Q: What is the target?

A: It is a STAS domain-containing protein from Polaromonas sp., and the sequence may cover just one domain. The binder is an antibody Fv, with a heavy and a light chain.

Q: The target sequence is: MTEAMTNAAPEALIFPDTVTHNEASGCLDLLRSGAQSWQGNDVRIDASALNKFDSSALAVLLQIKREVQSLGKNLTILGLPKQLQELANLYGIQSVLEN
The starting Fv is: VH: QVQLQQPGAEVVKPGASVRLSCKASGYGYGLNAINWVKQRPGQGLEWIGNIITIVDKTNHNEKFKSKATLTADTSSSTAYMQLSSLTSDDSAVYYCARGDLDLQAFDYWGQGTTLTVSS VL: DVQMTQSPASLSVSVGETVTITCRASENINNYLAWYQQKQGKSPQLLVYAASNLAAGVPSRFSGSGSGTQYSLKINSLQSEDFGSYYCQHINVRSPTFGSGTKLEIK

Folding the sequences together gives this model.
């Protein structure tokens, strides 16, 4: 559900439950739009619903992190699945995803 | 469709350096590495190193760490390997190959560049 | 680094025979193993990934098996186009390691 017009900032942008190569472009477009309209310097992405993925999910997170940083903002990723964290660690990129 | 294009041959003198290229096309989303593999005539395959191009992160076989420098130019979709201080032992075919992190395999290979180090 | 011991180094066989090539890893590699075929003068081509999954377009006469430290590639009913060199590989983004190879020759 999209939050209605309020003075309160949303708690987080929602990373979808399914992000494979088929969903990656659409997922990135939604997160980009959300980051650009985010009020404040600390963009938050909640990935706790993510349960079906391939390495495209990591590629999306890396790309959105670069774009958020180019806006002069910080990114916090919440609830990243353990299996995806282990994959990031295997490739030596886990620190790129951490704040 | 992913394709990896390499020059067919390079001839260089001992002591020189050479930069080999691997131009990729048909990349989709996904975390991919471009791997470099050496094969001397009549010999097996030997991994040199790779670059994970989206984060510009490299890994090397320790044997090649001082010999090979790995870079990528994302605007031209080209990975490079520079080999320094060439000797006759460096004469080989050099392949680039895509490491598909989801398949956990090298699923696409370039045709290879034959490097001849000739005095 | 994981060391891969591949055997045999070479094999002379007739069309129609069944061939098994083995690969032993120095430690448990958890099915992170691929097999490649290389025909004379050509680039290697992927046959098997994750120990037992056939790559797209690979004939069903090829199969991979194994776990832990021991893995095999089996070719049933060998065809004349199957000769060449075969390599196993421990797949690791930071330090992949190839076996020494098996040259398969048609008798």
């Amino acid at each position: 559900m999209t939050e209605a017009m309020t003075n309160a900032a949303p708690e987080a942008l929602i990373f979808p439950d399914t992000v494979t190569h088929n969903e990656a472009s659409g997922c990135l477009d939604l997160l980009r739009s959300g980051a650009q309209s985010w009020q404040g310097n600390d963009v938050r992405i909640d990935a706790s619903a993510l349960n079906k993925f391939d390495s495209s999910a990591l590629a999306v997170l890396l790309q959105i992190k670069r774009e958020v940083q180019s806006l002069g903002k910080n990114l916090t990723i919440l609830g990243l699945p353990k299996q995806l964290q282990e994959l990031a660690n295997l490739y030596g990129i886990q620190s790129v995803l951490e704040n | 469709q992913v394709q990896l294009q390499q020059p067919g041959a390079e001839v260089v003198k001992p002591g020189a350096s050479v930069r080999l290229s691997c131009k990729a096309s048909g990349y989709g989303y996904g975390l991919n590495a471009i791997n470099w593999v050496k094969q001397r005539p009549g010999q097996g395959l030997e991994w040199i190193g790779n670059i994970i191009t989206i984060v510009d992160k490299t890994n090397h076989n320790e044997k090649f760490k001082s010999k090979a420098t790995l870079t990528a130019d994302t605007s031209s979709s080209t990975a490079y390997m520079q080999l320094s201080s060439l000797t006759s032992d460096d004469s080989a075919v050099y392949y680039c190959a895509r490491g598909d992190l989801d398949l956990q395999a090298f699923d696409y290979w370039g045709q290879g560049t034959t490097l001849t180090v000739s005095s | 680094d994981v060391q891969m011991t591949q055997s045999p180094a070479s094999l002379s066989v007739s069309v129609g025979e069944t061939v098994t090539i083995t690969c032993r890893a120095s430690e448990n590699i958890n099915n992170y193993l691929a097999w490649y075929q290389q025909k004379q003068g050509k680039s290697p081509q992927l046959l098997v990934y994750a120990a037992s999954n056939l790559a797209a377009g690979v004939p069903s006469r090829f199969s991979g098996s194994g776990s832990g430290t021991q893995y095999s590639l089996k070719i049933n009913s060998l065809q004349s186009e199957d000769f060449g060199s075969y390599y196993c590989q421990h797949i690791n983004v930071r330090s992949p390691t190839f076996g020494s190879g098996t040259k398969l020759e048609i008798k």
Where does it sit?

A: On a largely helical site. One target stretch includes D54, S55, L58, A59 and L62, and another runs from L87 to V96, with H21 in a nearby loop. Numbering is sequential along each chain, so it differs from standard antibody schemes. All structures and binding effects here are computed, and none is measured in a laboratory. Each mutant is compared with the parent, the best design so far.

Q: What does heavy G30→M + K57→N do?

A: It is predicted to impair binding. In the parent, heavy G30 in CDR-H1 grazes target S55, S56 and A59, and heavy K57 in CDR-H2 rests against target G92. The mutant cannot be placed with confidence, so neither mutation can be singled out.

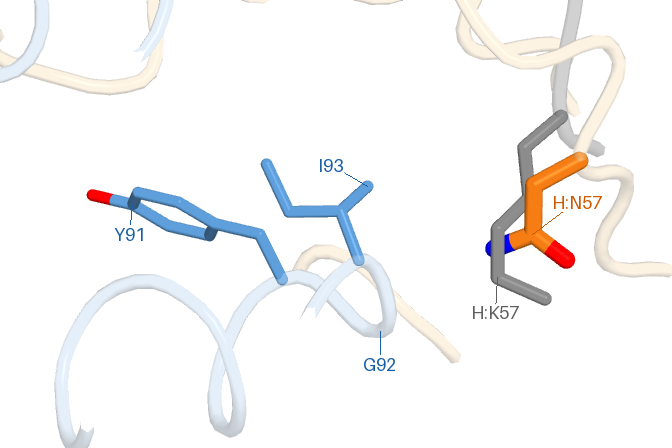
Heavy K57→N is shown near target Y91, G92 and I93, with the old side chain gray, the new one orange and the target's residues blue. Dashes in these pictures mark polar contacts in a single prediction; the description keeps to bonds found in a majority of the models.

Q: And heavy I34→M?

A: Predicted binding is about the same, and the parent stays. Neither side chain at this CDR-H1 position keeps in touch with the target. Heavy I54 loses contact with target A59, at no evident cost.

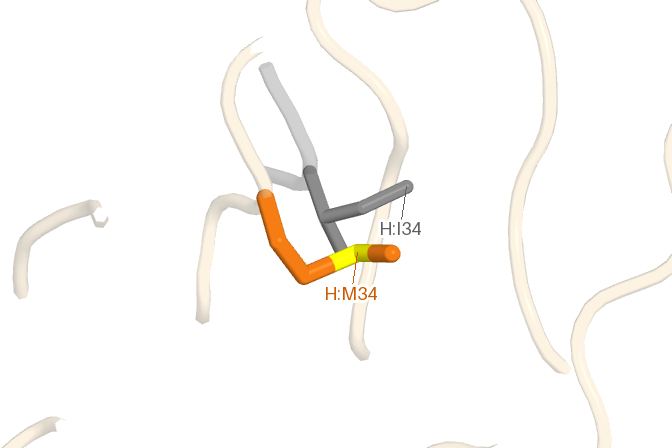
Heavy I34→M is shown, with no target residue close enough to draw.

Q: What about heavy L101→F, in CDR-H3?

A: This mutant is predicted to bind more tightly and becomes the parent. Both residues lie against target Y91 and hydrogen bond to it through their backbone, but an aromatic ring may offer the tyrosine a broader surface. Heavy L31 also gains packing against target S55 and A59.

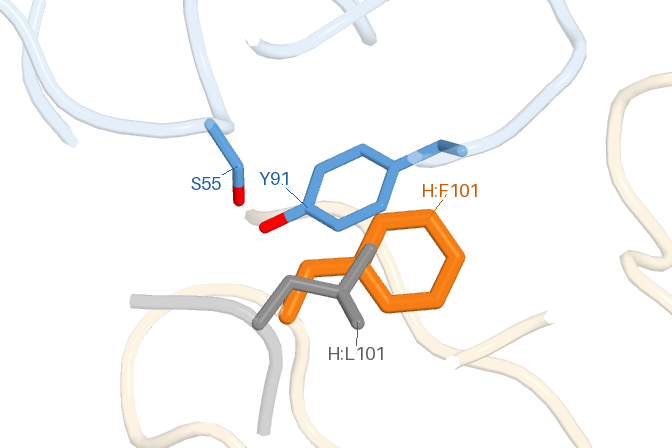
Heavy L101→F is shown with target S55 and Y91.

Q: How does heavy L31→F fare?

A: Weaker binding is predicted. The leucine, in CDR-H1, nestles against target S55, L58, A59 and L62. Phenylalanine keeps the backbone hydrogen bond to S55 and reaches target I93, but gives up L58 and A59, while heavy Y29 picks up target L28. A flat ring seems to fit this hydrophobic patch less well than a branched chain.

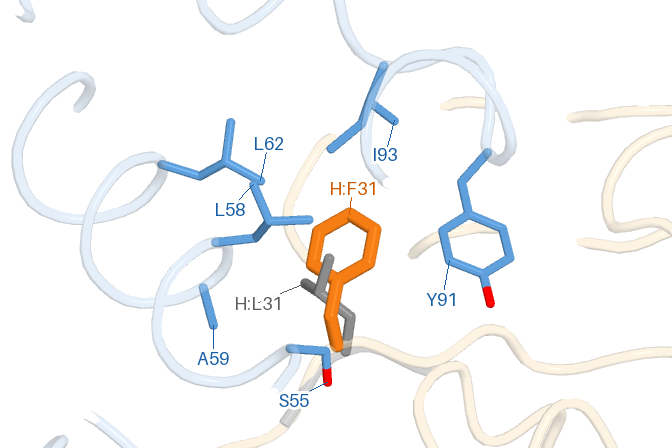
Heavy L31→F is shown with target S55, L58, A59, L62, Y91 and I93.

Q: What comes of heavy Y29→R + light R94→Q?

A: The pair is predicted to improve binding, and both are carried forward. Heavy Y29 leans on target A24 and S25, whereas the arginine finds no lasting partner in this model. In CDR-L3, light R94 hydrogen bonds to the backbone of target N89 and L90; glutamine keeps the L90 bond and settles against G92. Its shorter, neutral side chain may suit that spot, but the credit cannot be divided between the mutations.

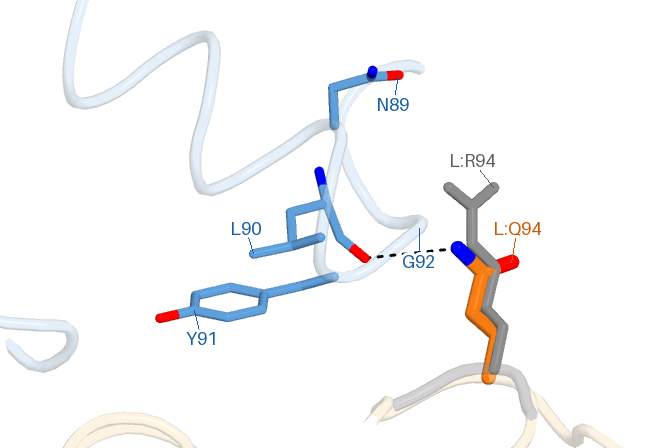
Light R94→Q is shown with target N89, L90, Y91 and G92.

Q: And heavy L31→A?

A: It is predicted to diminish binding greatly. Alanine still bonds to and touches target S55, but loses L58, A59 and L62, presumably leaving that greasy surface uncovered. Farther off, heavy K57 leaves target G92, and light Q94 loses its bond to target L90.

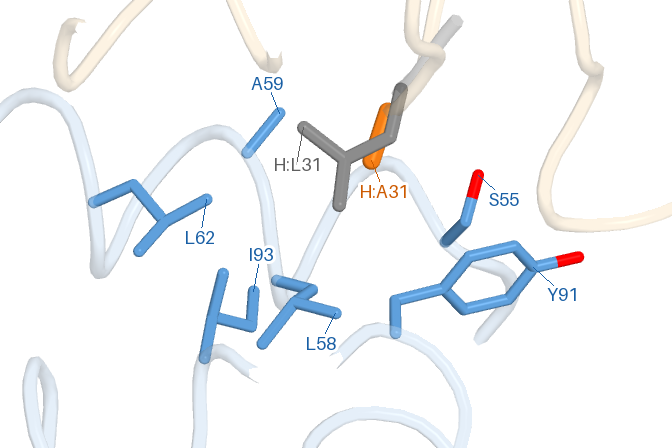
Heavy L31→A is shown with target S55, L58, A59, L62, Y91 and I93.

Q: What does light I91→S do?

A: Tighter binding is predicted, making this the new parent. Neither residue at this CDR-L3 position has a steady contact with the target, so the contacts do not explain the gain. An effect on loop shape is possible.

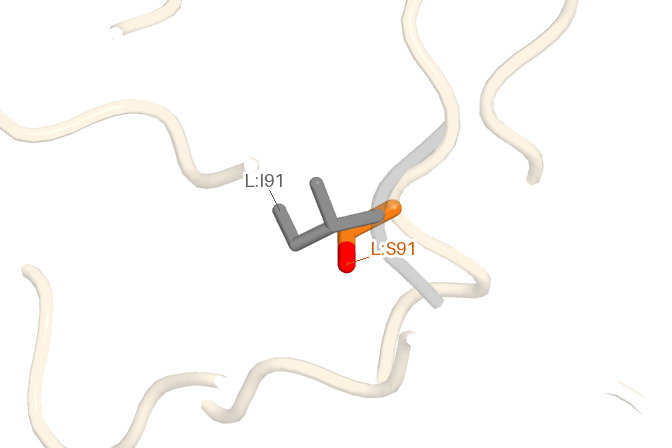
Light I91→S is shown, with no target residue within drawing range.

Q: How about heavy G30→S + L31→Y?

A: The mutant is predicted to bind far more weakly, and its placement is uncertain. In the parent, the heavy G30 backbone hydrogen bonds to target S56, right beside the hydrophobic contacts of heavy L31. Tyrosine may share phenylalanine's poor fit, though the serine could also contribute.

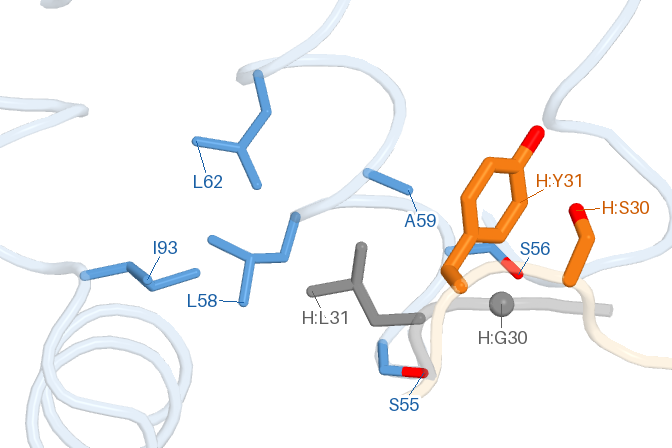
Heavy G30→S + L31→Y is shown with target S55, S56, L58, A59, L62 and I93.

Q: And heavy G30→N alone?

A: Predicted binding is essentially unchanged, so glycine stays. Asparagine loses the backbone bond to target S56 and only brushes H21, D54, S55 and S56, while heavy R29 gains contact with target A24. Neither the glycine nor its bond appears indispensable.

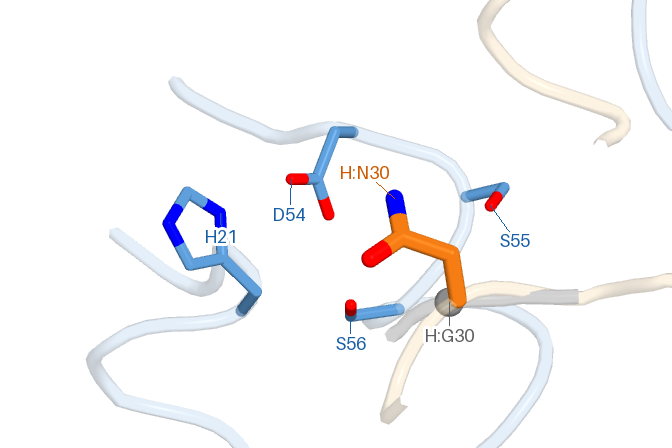
Heavy G30→N is shown with target H21, D54, S55 and S56.

Q: What happens with heavy R29→L + light V93→A?

A: Together they are predicted to impair binding severely. Heavy R29 lies against target H21 in this parent, while leucine meets A24 and A59 instead. Light A93 still touches target Y91, as valine does. Heavy I52 gains target Y91, but heavy L31 loses target A59 and heavy K57 loses a hydrogen bond to the target G92 backbone. The interface seems to shift, and either mutation could be responsible.

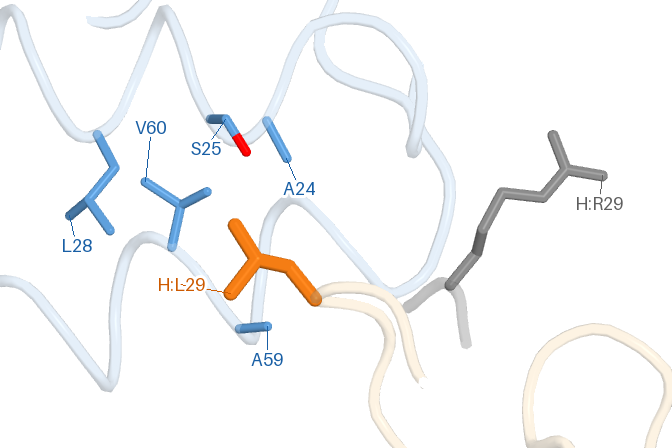
Heavy R29→L is shown with target A24, S25, L28, A59 and V60, with the old binder laid onto the new pose.

Q: And heavy L31→N?

A: Much weaker binding is predicted, and no reliable pose emerges. Asparagine is close to leucine in size but polar, and target L58, A59 and L62 probably offer its amide little in return for shedding water.

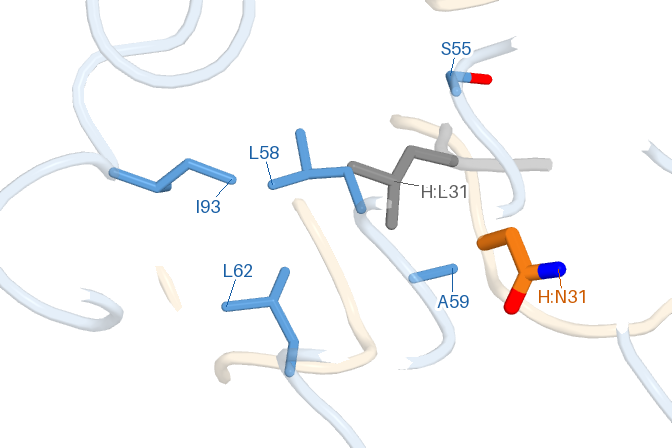
Heavy L31→N is shown with target S55, L58, A59, L62 and I93.

Q: What does heavy L31→F do in the current parent?

A: Here it is predicted to diminish binding sharply. The ring keeps target S55, A59 and L62 and adds I93, but again misses L58. That recurring loss suggests that reaching L58 is part of what makes leucine fit.

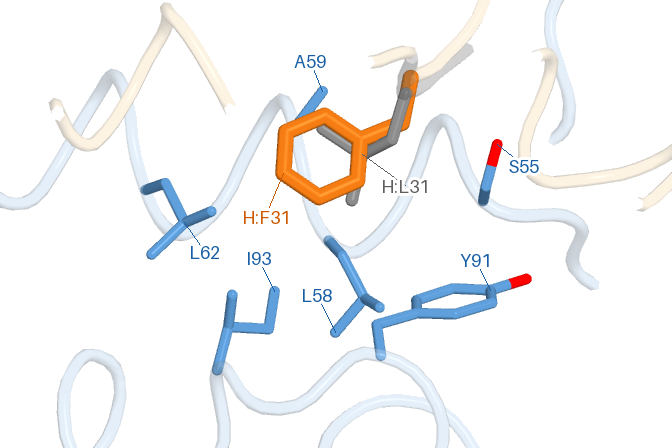
Heavy L31→F is shown among target S55, L58, A59, L62, Y91 and I93.

Q: How does heavy Q104→F fare?

A: It is predicted to boost binding and is carried forward. The glutamine, in CDR-H3, only skims target L90 and Y91, whereas phenylalanine packs against both. Heavy L31 now reaches Y91 as well. The ring likely covers hydrophobic surface that the polar side chain leaves underused.

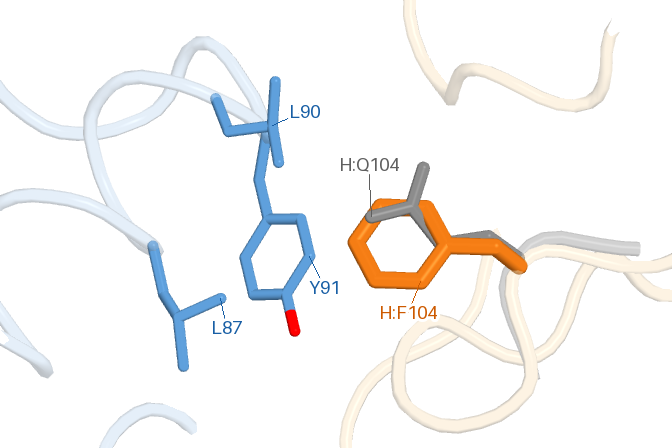
Heavy Q104→F is shown with target L87, L90 and Y91.

Q: What about heavy D102→R?

A: This mutant is predicted to bind much more weakly, with no dependable pose. Heavy D102 sits near the like charge of target D54, so reversing it might look attractive. But the aspartate also hydrogen bonds to both the side chain and the backbone of target S55. A long, positive arginine probably cannot reproduce that arrangement.

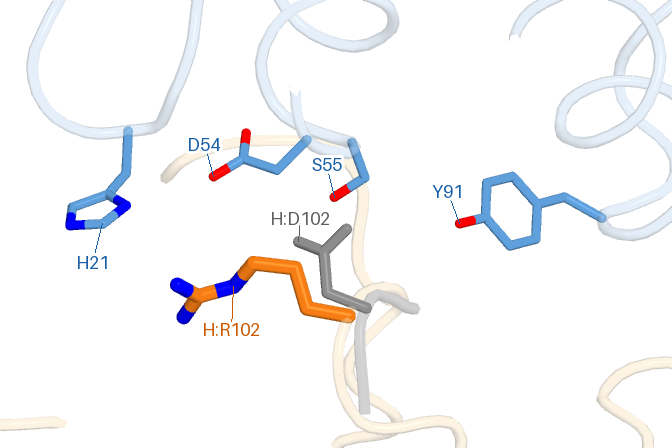
Heavy D102→R is shown with target H21, D54, S55 and Y91, with the mutant laid onto the parent's pose.

Q: And heavy F101→Y?

A: The change is predicted to impair binding greatly. Tyrosine keeps both the packing and the backbone bond with target Y91, although heavy L31 loses target L58. The contacts say little about why the cost is so large; the added hydroxyl may be awkward where nonpolar leucine and phenylalanine both fit.

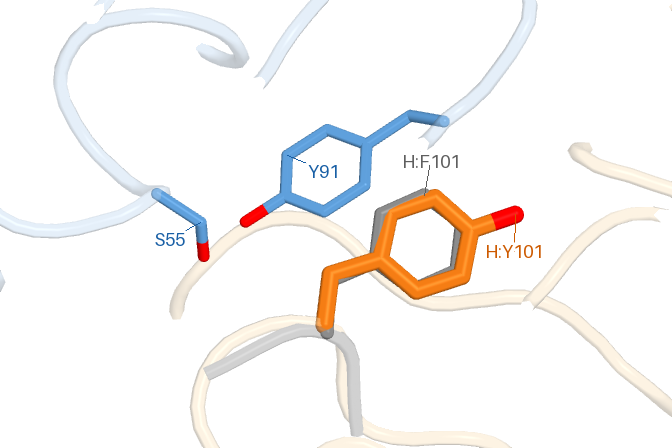
Heavy F101→Y is shown with target S55 and Y91.

Q: What does heavy G30→S + I52→R do?

A: Far weaker binding is predicted, and the model cannot settle on a pose. In the parent, heavy G30 bonds to target S56, and heavy I52 in CDR-H2 lightly touches target Y91 and I93. A charge beside those hydrophobic residues may be costly, but the serine's effect is not isolated.

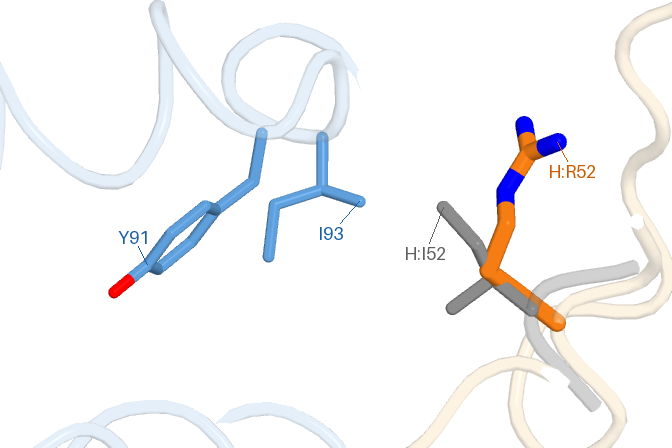
Heavy I52→R is shown with target Y91 and I93, with the mutant laid onto the parent's pose.

Q: How about heavy G30→Y + F101→V?

A: They are predicted to diminish binding greatly, leaving the pose in doubt. Tyrosine might crowd the spot where heavy G30 meets target S56, and valine might be too short to replace heavy F101 against target Y91. Their effects cannot be separated.

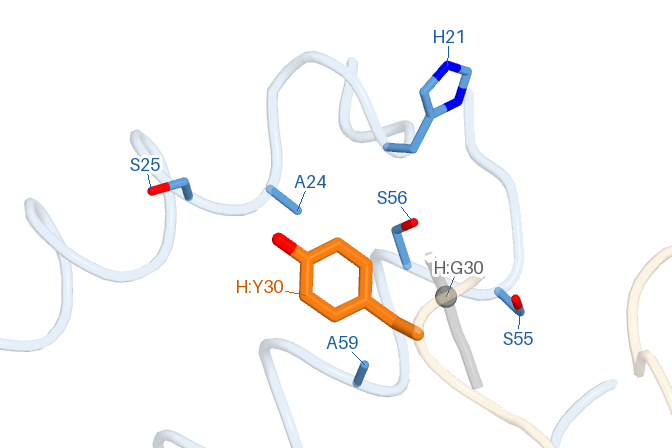
Heavy G30→Y is shown with target H21, A24, S25, S55, S56 and A59.

Q: And heavy I54→T + D102→P?

A: The mutant is predicted to bind far more weakly and has no trustworthy pose. Threonine puts a polar group where heavy I54 rests on target A59 and L62, and proline removes the carboxylate that heavy D102 presents to target S55. Either could account for the loss.

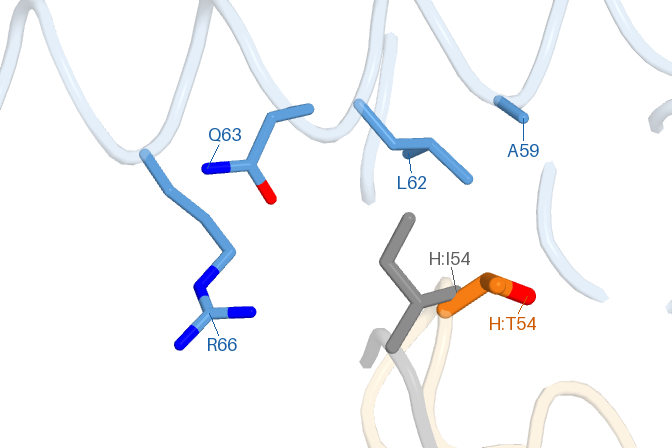
Heavy I54→T is shown with target A59, L62, Q63 and R66, with the mutant laid onto the parent's pose.

Q: Which design is best overall?

A: The one carrying heavy Y29→R + L101→F + Q104→F and light I91→S + R94→Q. It is predicted to bind far more tightly than the starting Fv, with a confidently modelled interface.
Its sequence is: VH: QVQLQQPGAEVVKPGASVRLSCKASGYGRGLNAINWVKQRPGQGLEWIGNIITIVDKTNHNEKFKSKATLTADTSSSTAYMQLSSLTSDDSAVYYCARGDFDLFAFDYWGQGTTLTVSS VL: DVQMTQSPASLSVSVGETVTITCRASENINNYLAWYQQKQGKSPQLLVYAASNLAAGVPSRFSGSGSGTQYSLKINSLQSEDFGSYYCQHSNVQSPTFGSGTKLEIK

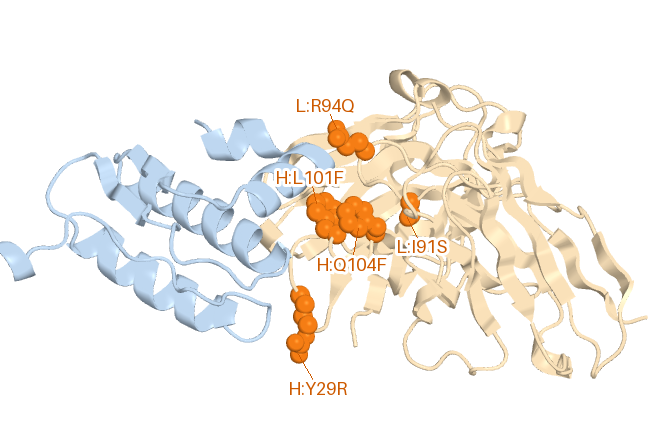
The whole final complex is shown, with the target pale blue, the binder pale orange and the side chains that differ from the start as orange spheres.

Q: What does this target want from a binder?

A: The predictions favor nonpolar cover for two neighboring patches. Target L58, A59 and L62 take leucine at heavy 31, flanked by heavy I54 and V55. Target L90 and Y91 take phenylalanine at heavy 104, with another at heavy 101 against Y91 and support from light Y32 and V93.

Around these, the favored design places hydrogen bonds: heavy D102 and the heavy L31 backbone to target S55, light Q94 to the target L90 backbone, and heavy K57 to the target G92 backbone. Serine is preferred to isoleucine at light 91 for unclear reasons, while heavy R29 and light Q94 are supported only as a pair. Heavy 30 tolerates asparagine, and heavy 34 methionine.

The predictions argue against alanine, asparagine or an aromatic ring at heavy 31, tyrosine at heavy 101, and arginine at heavy 102, despite the negative charge nearby on the target.